The target was TctC, the receptor component of a tripartite-type tricarboxylate transporter from Acetobacteraceae.

Target sequence: MIARRSLFALPLLAAAPALAQERYPSRPIRFIVPFAAGAATDLRARIFAERMAQDWGQPVVVDNRGGANGFIAAEAVARARGDGYTLLFTSNTTHGSNPALFRRLPYDPIKDFEPVALLGVSTMLVVVNNNLGIRSIGDLIAYGRANPGKLSFGSGSQSSRMAGEMFKSMAGIDMENVSYRANPQAITDVISGTLPLMFCDTTTAIPQVREGRVRALAVTAGARISAMPDLPTVAEAGNLPGYELGTWTAVYATAGTPREIVDQLNAKLREILALPAVTERLRADATEPLTGSSDHLRDFTLAEIEKWTRVARQAGIQPE

Starting sequence of the 64-residue minibinder: MSDETWEQFDSLSEQLRAAKKAGNEEEAKRVLEEMMELKKEASEKEDPENVANVFRSFLAFYAR

Modelled complex:
């Protein structure tokens, strides 16, 4: 029928420069996500992917590449074509805490990426087993001081570990980290009493708190959140001025992605973030929409790397 | 999904779009059959749940 060679030649010859700008996106977009399906970042990626696909008339698919501290996903995007069709939909793990926790990364979080958009910030919750008689951050600190060597906390992410290490250091209590593959596994052990407490992402923790299966003591944010106005911050409830540790969600493209494509992606993602239905879903999970230009994300990323480096140093954590 | 599988998927999705734009139902059916074969092959070599999720999202888009 029609020769494939003649089809390829004709379109390219007729409009090459204008096609690059006028036709983004002209094929499927892939969100590479460094976490498993059902994790917080995955759920957020699917919200944006569905609406982008509807608005742009192109599929936007979520491709989970979990494991290796997010290295696999971040490296895949770092090595992809800088054409806007392979994007990293990620958290502070790949672009905030990993640079502080590892001497060598298989990607450069700054040089290998074009920042696209910050999409939200979250708190974590301090949750405890219901049967321990610990009902406040004050109770937790008192217990830890009275019982050196007896207290532990679980972590299924670097953010959860760092929140606990920061608390341990600032409160001056002996509290041992127990590592899990993921926070959903750790919170199951808090429910059962195998693990006394953890510092848990809101996507994992909120359903369990609402069902009464664990008790929330505080938020790790610097201020109380509107979703849980009765929960104090760790800083206020523990008399720990300066305690603040949160998580965030962002999109990065491969380095060299044209600025016009980055700007189109930024504008679309921010438009979707502003939809009342999307805002309501985020806030129900104690996540505040927070966004800006691609340049804002660049500055935010640099500031977050510095903060996580400072927290790791204060916790006595040497880079691996 | 591996980058090799993604490249094949991307090529087939372009063919499907072109066939639908042209109203060529036979070509669209042929391309969909090739996509299902790609899904089967990728599921045998890669994470089958992730492969299934990627293809489900894509096919649901075209079912609208």
């Amino acid at each position: 029928m029609i020769a494939r060679r003649s089809l390829f030649a004709l379109p390219l010859l007729a409009a090459a420069p204008a096609l690059a700008q006028e036709r983004y996106p002209s094929r499927p977009i892939r969100f590479i996500v460094p976490f498993a399906a059902g994790a917080a970042t995955d759920l957020r990626a699917r919200i944006f992917a569905e609406r982008m696909a509807q608005d742009w008339g192109q599929p936007v698919v979520v491709d989970n590449r979990g494991g290796a501290n997010g290295f696999i996903a971040a490296e895949a995007v770092a090595r992809a074509r800088g054409d806007g069709y392979t994007l990293l939909f990620t958290s502070n793990t790949t672009h905030g805490s990993n640079p502080a926790l590892f001497r060598r990364l298989p990607y450069d979080p700054i040089k290998d990426f074009e920042p696209v958009a910050l999409l939200g910030v979250s708190t974590m919750l301090v949750v405890v087993n219901n049967n321990l008689g610990i009902r406040s951050i004050g109770d937790l600190i008192a217990y830890g001081r009275a019982n050196p060597g007896k207290l532990s906390f679980g972590s299924g992410s670097q953010s959860s570990r760092m929140a606990g290490e920061m608390f341990k250091s600032m409160a001056g209590i002996d509290m041992e980290n127990v590592s899990y593959r993921a926070n959903p596994q750790a919170i199951t052990d808090v429910i059962s009493g195998t693990l006394p407490l953890m510092f848990c992402d809101t996507t994992t923790a909120i359903p369990q708190v609402r069902e009464g299966r664990v008790r929330a003591l505080a938020v790790t944010a610097g201020a109380r959140i509107s979703a849980m106005p009765d929960l104090p911050t760790v800083a206020e409830a523990g008399n720990l001025p300066g305690y603040e540790l949160g998580t965030w969600t962002a999109v990065y493209a491969t380095a060299g992605t044209p600025r016009e494509i980055v700007d189109q992606l930024n504008a679309k993602l921010r438009e979707i973030l502003a939809l009342p239905a999307v805002t309501e879903r985020l806030r129900a999970d104690a996540t505040e929409p927070l966004t800006g230009s691609s340049d804002h994300l660049r500055d935010f990323t640099l500031a977050e790397i510095e903060k996580w480096t400072r927290v790791a140093r204060q916790a006595g954590i040497q880079p691996e | 999904m591996s980058d090799e599988t993604w490249e094949q998927f991307d090529s087939l999705s372009e063919q499907l779009r072109a066939a639908k734009k042209a109203g060529n139902e036979e070509e669209a059916k042929r391309v969909l059959e090739e996509m299902m074969e790609l899904k089967k092959e990728a599921s045998e070599k890669e994470d089958p749940e992730n492969v299934a999720n990627v293809f489900r999202s894509f096919l649901a888009f075209y079912a609208r």

All structures and effects on binding described here were predicted computationally rather than measured.

The first design changed the binder's Phe61 to isoleucine (Phe61Ile) and was predicted to bind far worse than the starting sequence. Phe61 sat in the binder's C-terminal loop, where it rested against a patch formed by target Ala53, Gly57, Gln58 and Pro59. With isoleucine there, the binder could not be placed reliably on the target. Both side chains are hydrophobic, so shape was the likelier problem: isoleucine branches right next to the backbone, which may have kept it from settling onto the patch. The starting sequence remained the parent sequence.

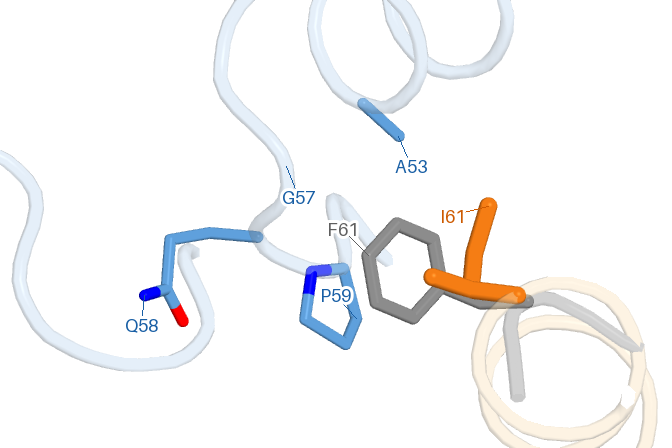
Phe61Ile is shown beside target Ala53, Gly57, Gln58 and Pro59, with the old side chain in gray, the new one in orange and the target's residues in blue. Dashes in these pictures mark polar contacts in a single prediction; the text goes by what most predictions agree on, which may be fewer bonds.

Glu14Lys, in the binder's first helix, was predicted to impair binding. The glutamate only grazed target Ser26, and the lysine did the same. The change reversed a charge at the edge of the interface, but the contacts did not explain the result. Glu14 was retained.

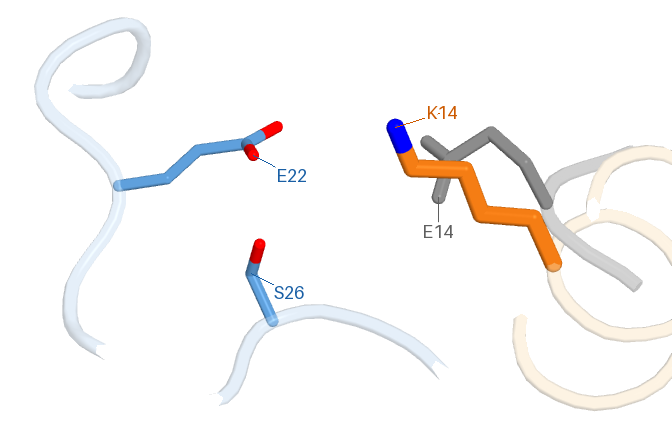
Glu14Lys is shown with target Glu22 and Ser26.

For Val54Leu, in the binder's third helix, the predicted effect was negative. Val54 lay against target Val61 and Asp63, both on a strand, whereas the leucine design gave no dependable binding arrangement. Leucine is longer by one carbon, and there may have been too little room for it where helix met strand. The change was dropped.

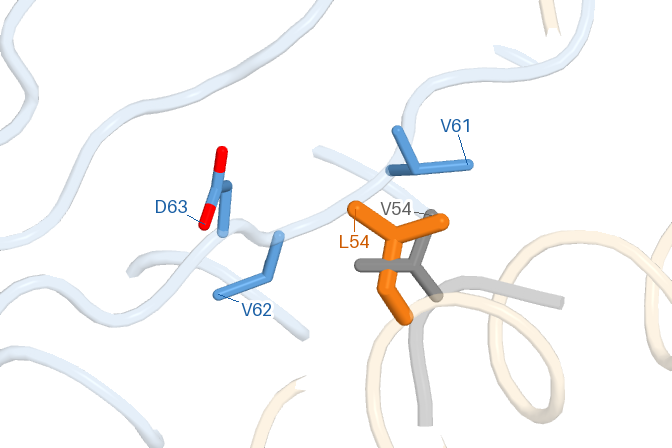
Val54Leu appears next to target Val61, Val62 and Asp63.

Trp6Asp and Arg64Thr, made together, were predicted to destabilize the complex severely. In the parent sequence, Trp6 of the first helix packed against target Arg30 and Val61, while Arg64 at the binder's C-terminus only brushed target Glu50. The new complex was too uncertain for contacts to be assigned. Replacing a large aromatic ring with a small charged group beside a valine was the more plausible cause, although neither change was tested alone. Both were discarded.

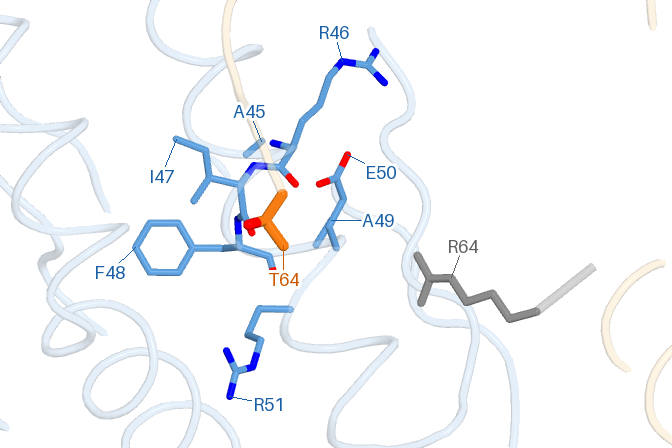
Arg64Thr is shown near target residues Ala45 to Arg51, with the variant laid onto the pose of the parent sequence.

Ser57Asp, in the binder's third helix, was predicted to improve binding. The serine had simply rested on target Val61, whereas the aspartate formed a salt bridge with Arg46 on a target helix. The gain probably came from giving that positive side chain a negative partner while adding little bulk. This design became the parent sequence.

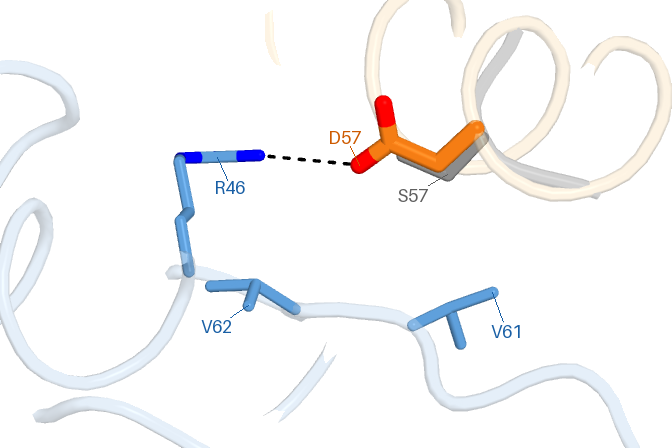
Ser57Asp is drawn with target Arg46, Val61 and Val62.

A design combining Arg17Tyr and Asp57Trp was predicted to bind much worse than the new parent sequence. Arg17, in the binder's first helix, had made only glancing contact with target Ser26 and Gln58, while Asp57 held the salt bridge to target Arg46. No trustworthy placement emerged with the two aromatic residues. Tryptophan could not supply the negative charge and may have crowded the interface, but the tyrosine could also have contributed. Neither change was kept.

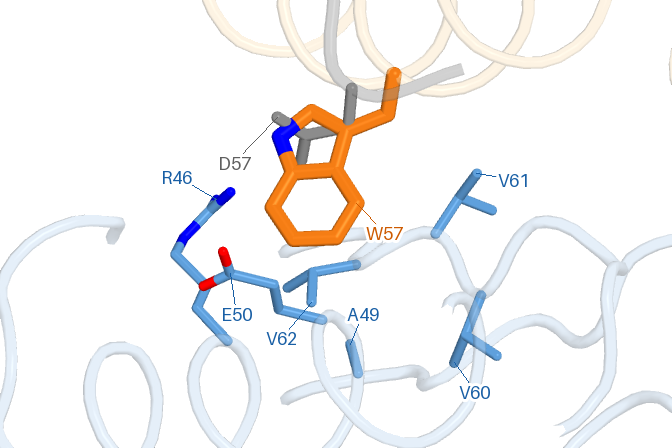
Asp57Trp is shown among target Arg46, Ala49, Glu50, Val60, Val61 and Val62.

Phe61Tyr had a negative predicted effect. The tyrosine covered the same target residues as phenylalanine (Ala53, Gly57, Gln58 and Pro59) and added hydrogen bonds to the backbone of Gly57 and Gln58. Binder Phe58 also gained contact with target Pro28. The contacts alone therefore did not account for the outcome. One possibility was that the new bonds failed to repay the cost of taking a hydroxyl group out of water. The parent sequence stayed as it was.

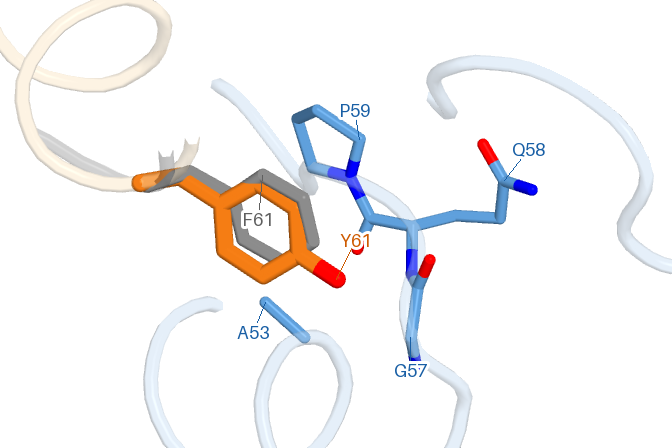
Phe61Tyr is shown with target Ala53, Gly57, Gln58 and Pro59, with the old binder laid onto the new pose.

Met1Tyr, at the binder's N-terminus, was predicted to impair binding greatly. Met1 had used its backbone to form hydrogen bonds with target Asp63 and Arg65, and with tyrosine the binder's position became uncertain. Tyrosine has the same backbone groups, so the side chain may have mattered indirectly, by influencing how the end of the chain lay against the target. Met1 was retained.

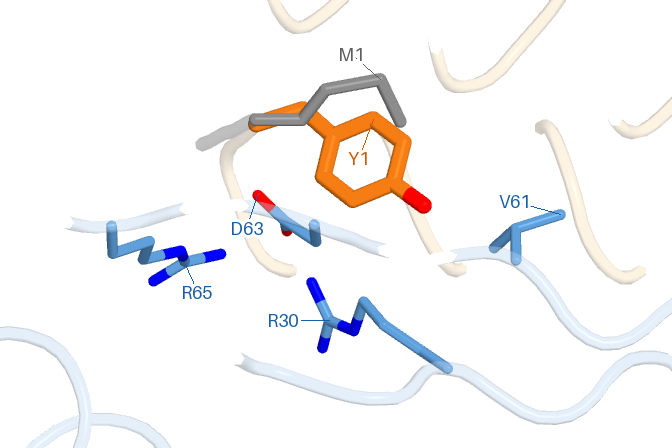
Met1Tyr appears alongside target Arg30, Val61, Asp63 and Arg65.

Ser2Ile and Tyr62Phe, in the loops at opposite ends of the binder, together left predicted binding essentially unchanged. Residue 2 skimmed target Arg65 both before and after, and the ring at position 62 lay on target Pro59 with or without its hydroxyl. Elsewhere, binder Phe58 gained contact with target Pro28, binder Ser13 lost contact with that proline, and binder Asp10 lost its salt bridge to target Arg27. These differences may have been minor or may have offset one another. The changes were not carried forward.

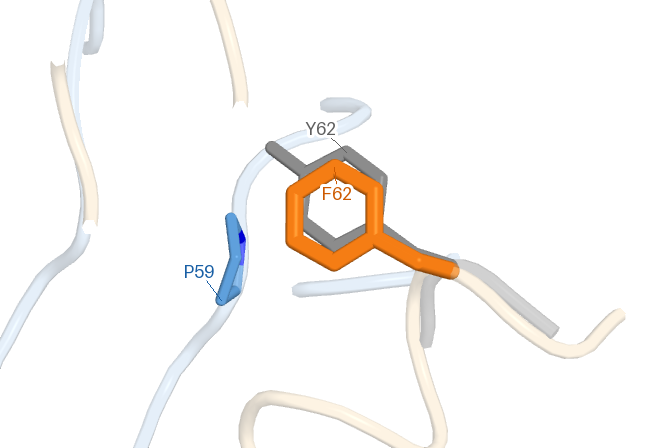
Tyr62Phe is drawn beside target Pro59.

Met1Gly was predicted to destabilize the complex markedly. The glycine made no lasting contact with the target, so the backbone hydrogen bonds to target Asp63 and Arg65 disappeared. Nearby, binder Asp3 also lost its salt bridge to Arg65. A more flexible terminus with no side chain may have been unable to hold this polar network in place. The design was set aside.

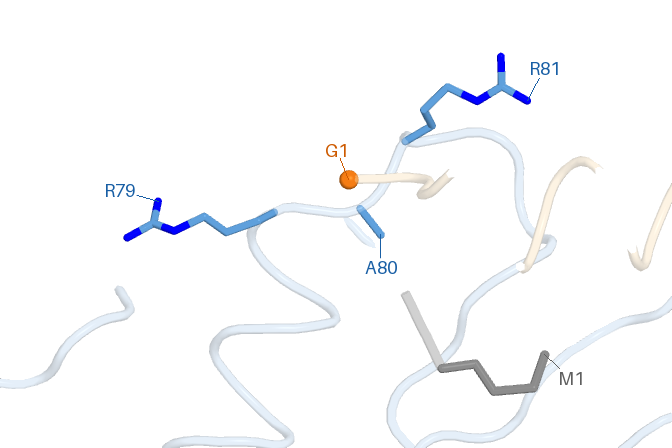
Met1Gly is shown with target Arg79, Ala80 and Arg81, with the old binder laid onto the new pose.

For Ser2Ala with Asp57Pro, the predicted effect was strongly negative. Alanine gave up the faint contact that Ser2 had made with target Arg65. Proline lost the salt bridge to target Arg46 and scarcely reached target Val61. New packing of binder Asn53 on target Arg46 and of binder Phe58 on target Pro28 did not compensate. Proline seemed the likelier cause, since it removed the charge and tends to distort helices, but the design did not separate the two changes. Both were dropped.

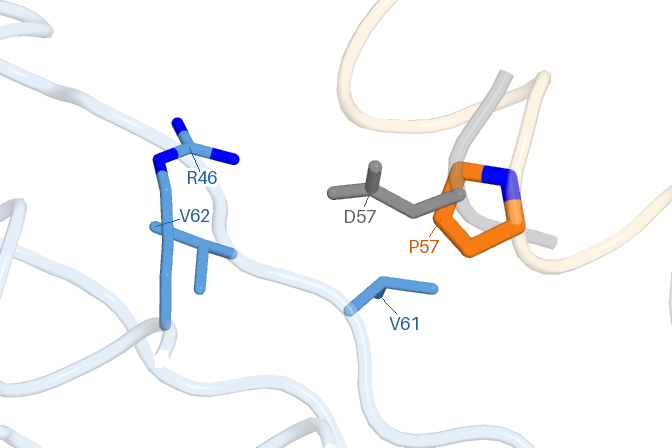
Asp57Pro appears with target Arg46, Val61 and Val62.

Thr5Ile and Trp6Phe, neighbors in the binder's first helix, were together predicted to stabilize the complex. Position 5 had no persistent target contact in either form, and phenylalanine packed against target Arg30 and Val61 as tryptophan had. The binder shifted on the target, however. Its Met1 gained a backbone hydrogen bond to target Arg30, and its Glu49 and Asn53 came to rest on target Ala37 and Arg46, respectively. Meanwhile, the salt bridge from binder Asp10 to target Arg27 and the contact of binder Ser13 with target Pro28 were lost. The smaller ring may have let the binder seat differently, though an indirect effect of Ile5 could not be excluded. Both changes joined Asp57 in the parent sequence.

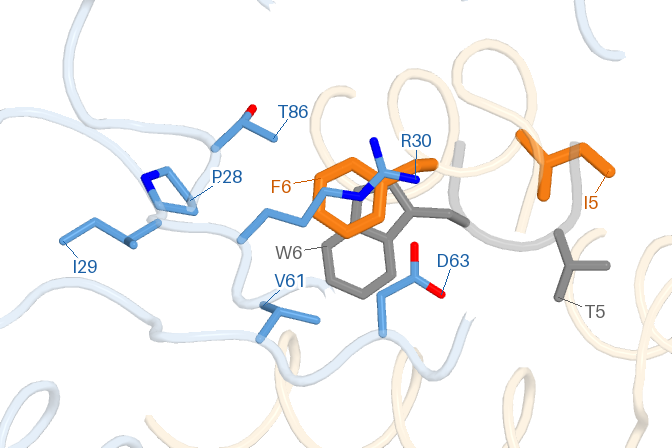
Trp6Phe and Thr5Ile are shown with target Pro28, Ile29, Arg30, Val61, Asp63 and Thr86.

The Val54Thr design was predicted to bind worse than this parent sequence. Threonine kept the contact with target Val61 but lost the one with target Asp63. The binder also lost the salt bridge from Asp3 to target Arg65 and the packing of Glu49 and Asn53 on target Ala37 and Arg46, while its Tyr62 gained contact with target Pro59. Threonine has nearly the shape of valine, with a hydroxyl in place of one methyl group. Taken with the leucine result, this suggested that the site suited a side chain both compact and nonpolar. Val54 was retained.

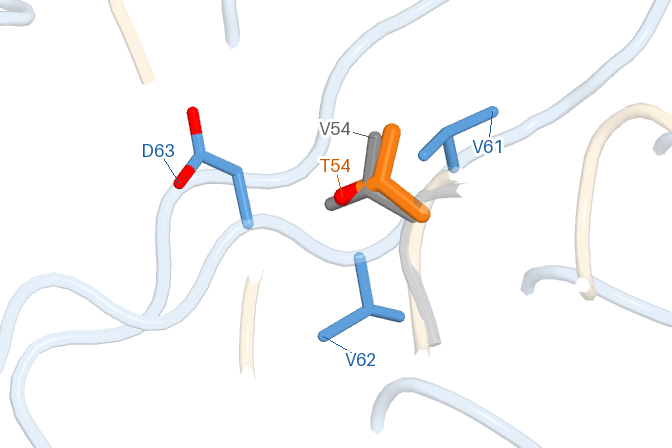
Val54Thr is drawn next to target Val61, Val62 and Asp63.

Phe61Leu was predicted to improve binding. Leucine lay on target Ala53, Gly57, Gln58 and Pro59 just as phenylalanine had, so the contacts offered no direct explanation. The patch apparently did not need an aromatic ring. Leucine branches farther from the backbone than isoleucine and lacks the hydroxyl of tyrosine, which may have allowed a closer nonpolar fit, although those two residues were tried in earlier parent sequences. The change was carried forward.

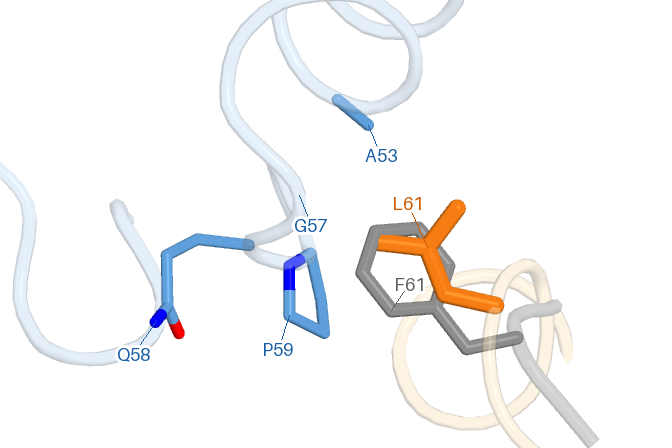
Phe61Leu is shown against target Ala53, Gly57, Gln58 and Pro59.

With Met1Asp, the binder was predicted to bind far worse. The backbone hydrogen bonds to target Arg30, Asp63 and Arg65 were all lost, and the aspartate found no stable partner. Binder Val54 also lost contact with target Asp63. A new hydrogen bond from binder Ser2 to target Asp63 and packing of binder Asp10 on target Pro28 did not make up for this. Repulsion from Asp63 may have contributed, but uncharged tyrosine and glycine had also fared badly, which pointed to a role for methionine in positioning the terminal backbone. The change was discarded.

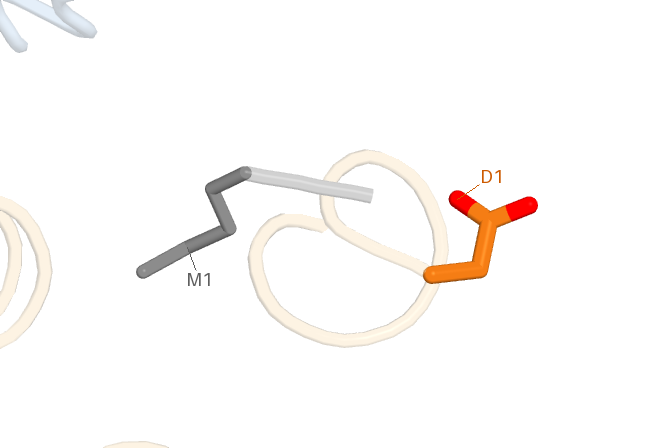
Met1Asp is shown with the old binder laid onto the new pose and no target residue close enough to be drawn.

The best design overall carried Thr5Ile, Trp6Phe, Ser57Asp and Phe61Leu. It was predicted to bind far better than the starting sequence, and its interface was modelled with confidence.

Final sequence: MSDEIFEQFDSLSEQLRAAKKAGNEEEAKRVLEEMMELKKEASEKEDPENVANVFRDFLALYAR

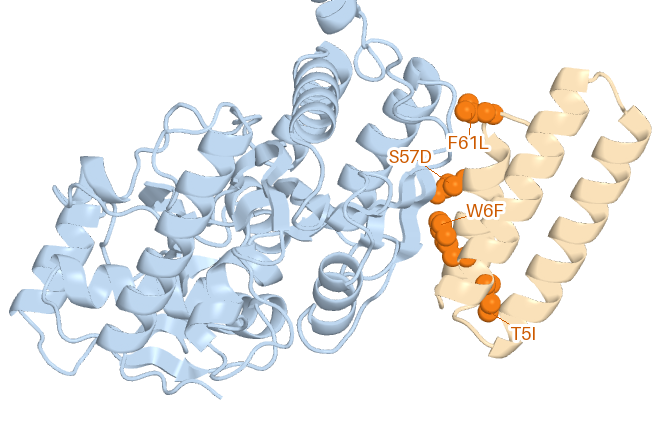
The whole final complex is shown with the target in pale blue, the binder in pale orange and the side chains that differ from the start as orange spheres.

The predictions favored a binder that covered the target's strand around Val61 with nonpolar side chains and paired the nearby arginines with acidic ones. On the binder, that meant an aromatic residue at position 6 (phenylalanine did best, tested only together with Ile5), a compact valine at 54, and leucine at 61 for the patch of target Ala53, Gly57, Gln58 and Pro59. Aspartate was favored at binder position 57, where in the final complex it paired with target Arg46, lay on Val61 and formed a hydrogen bond to the backbone of Val62. Methionine was favored at position 1, with its backbone bonded to target Arg30, Asp63 and Arg65. Other binder residues took part but were never varied, including Asp3, which formed salt bridges with target Arg30 and Arg65, Asn50, which formed hydrogen bonds with target Asp63 and Asn64, and Phe58, which rested on target Pro28 and Val61.

The predictions argued against replacing binder Met1 with tyrosine, glycine or aspartate, against a longer or more polar residue at 54, against isoleucine or tyrosine at 61, and against lysine at 14. Aspartate at 6 and tryptophan or proline at 57 also appeared best avoided, though each was seen only alongside a second change.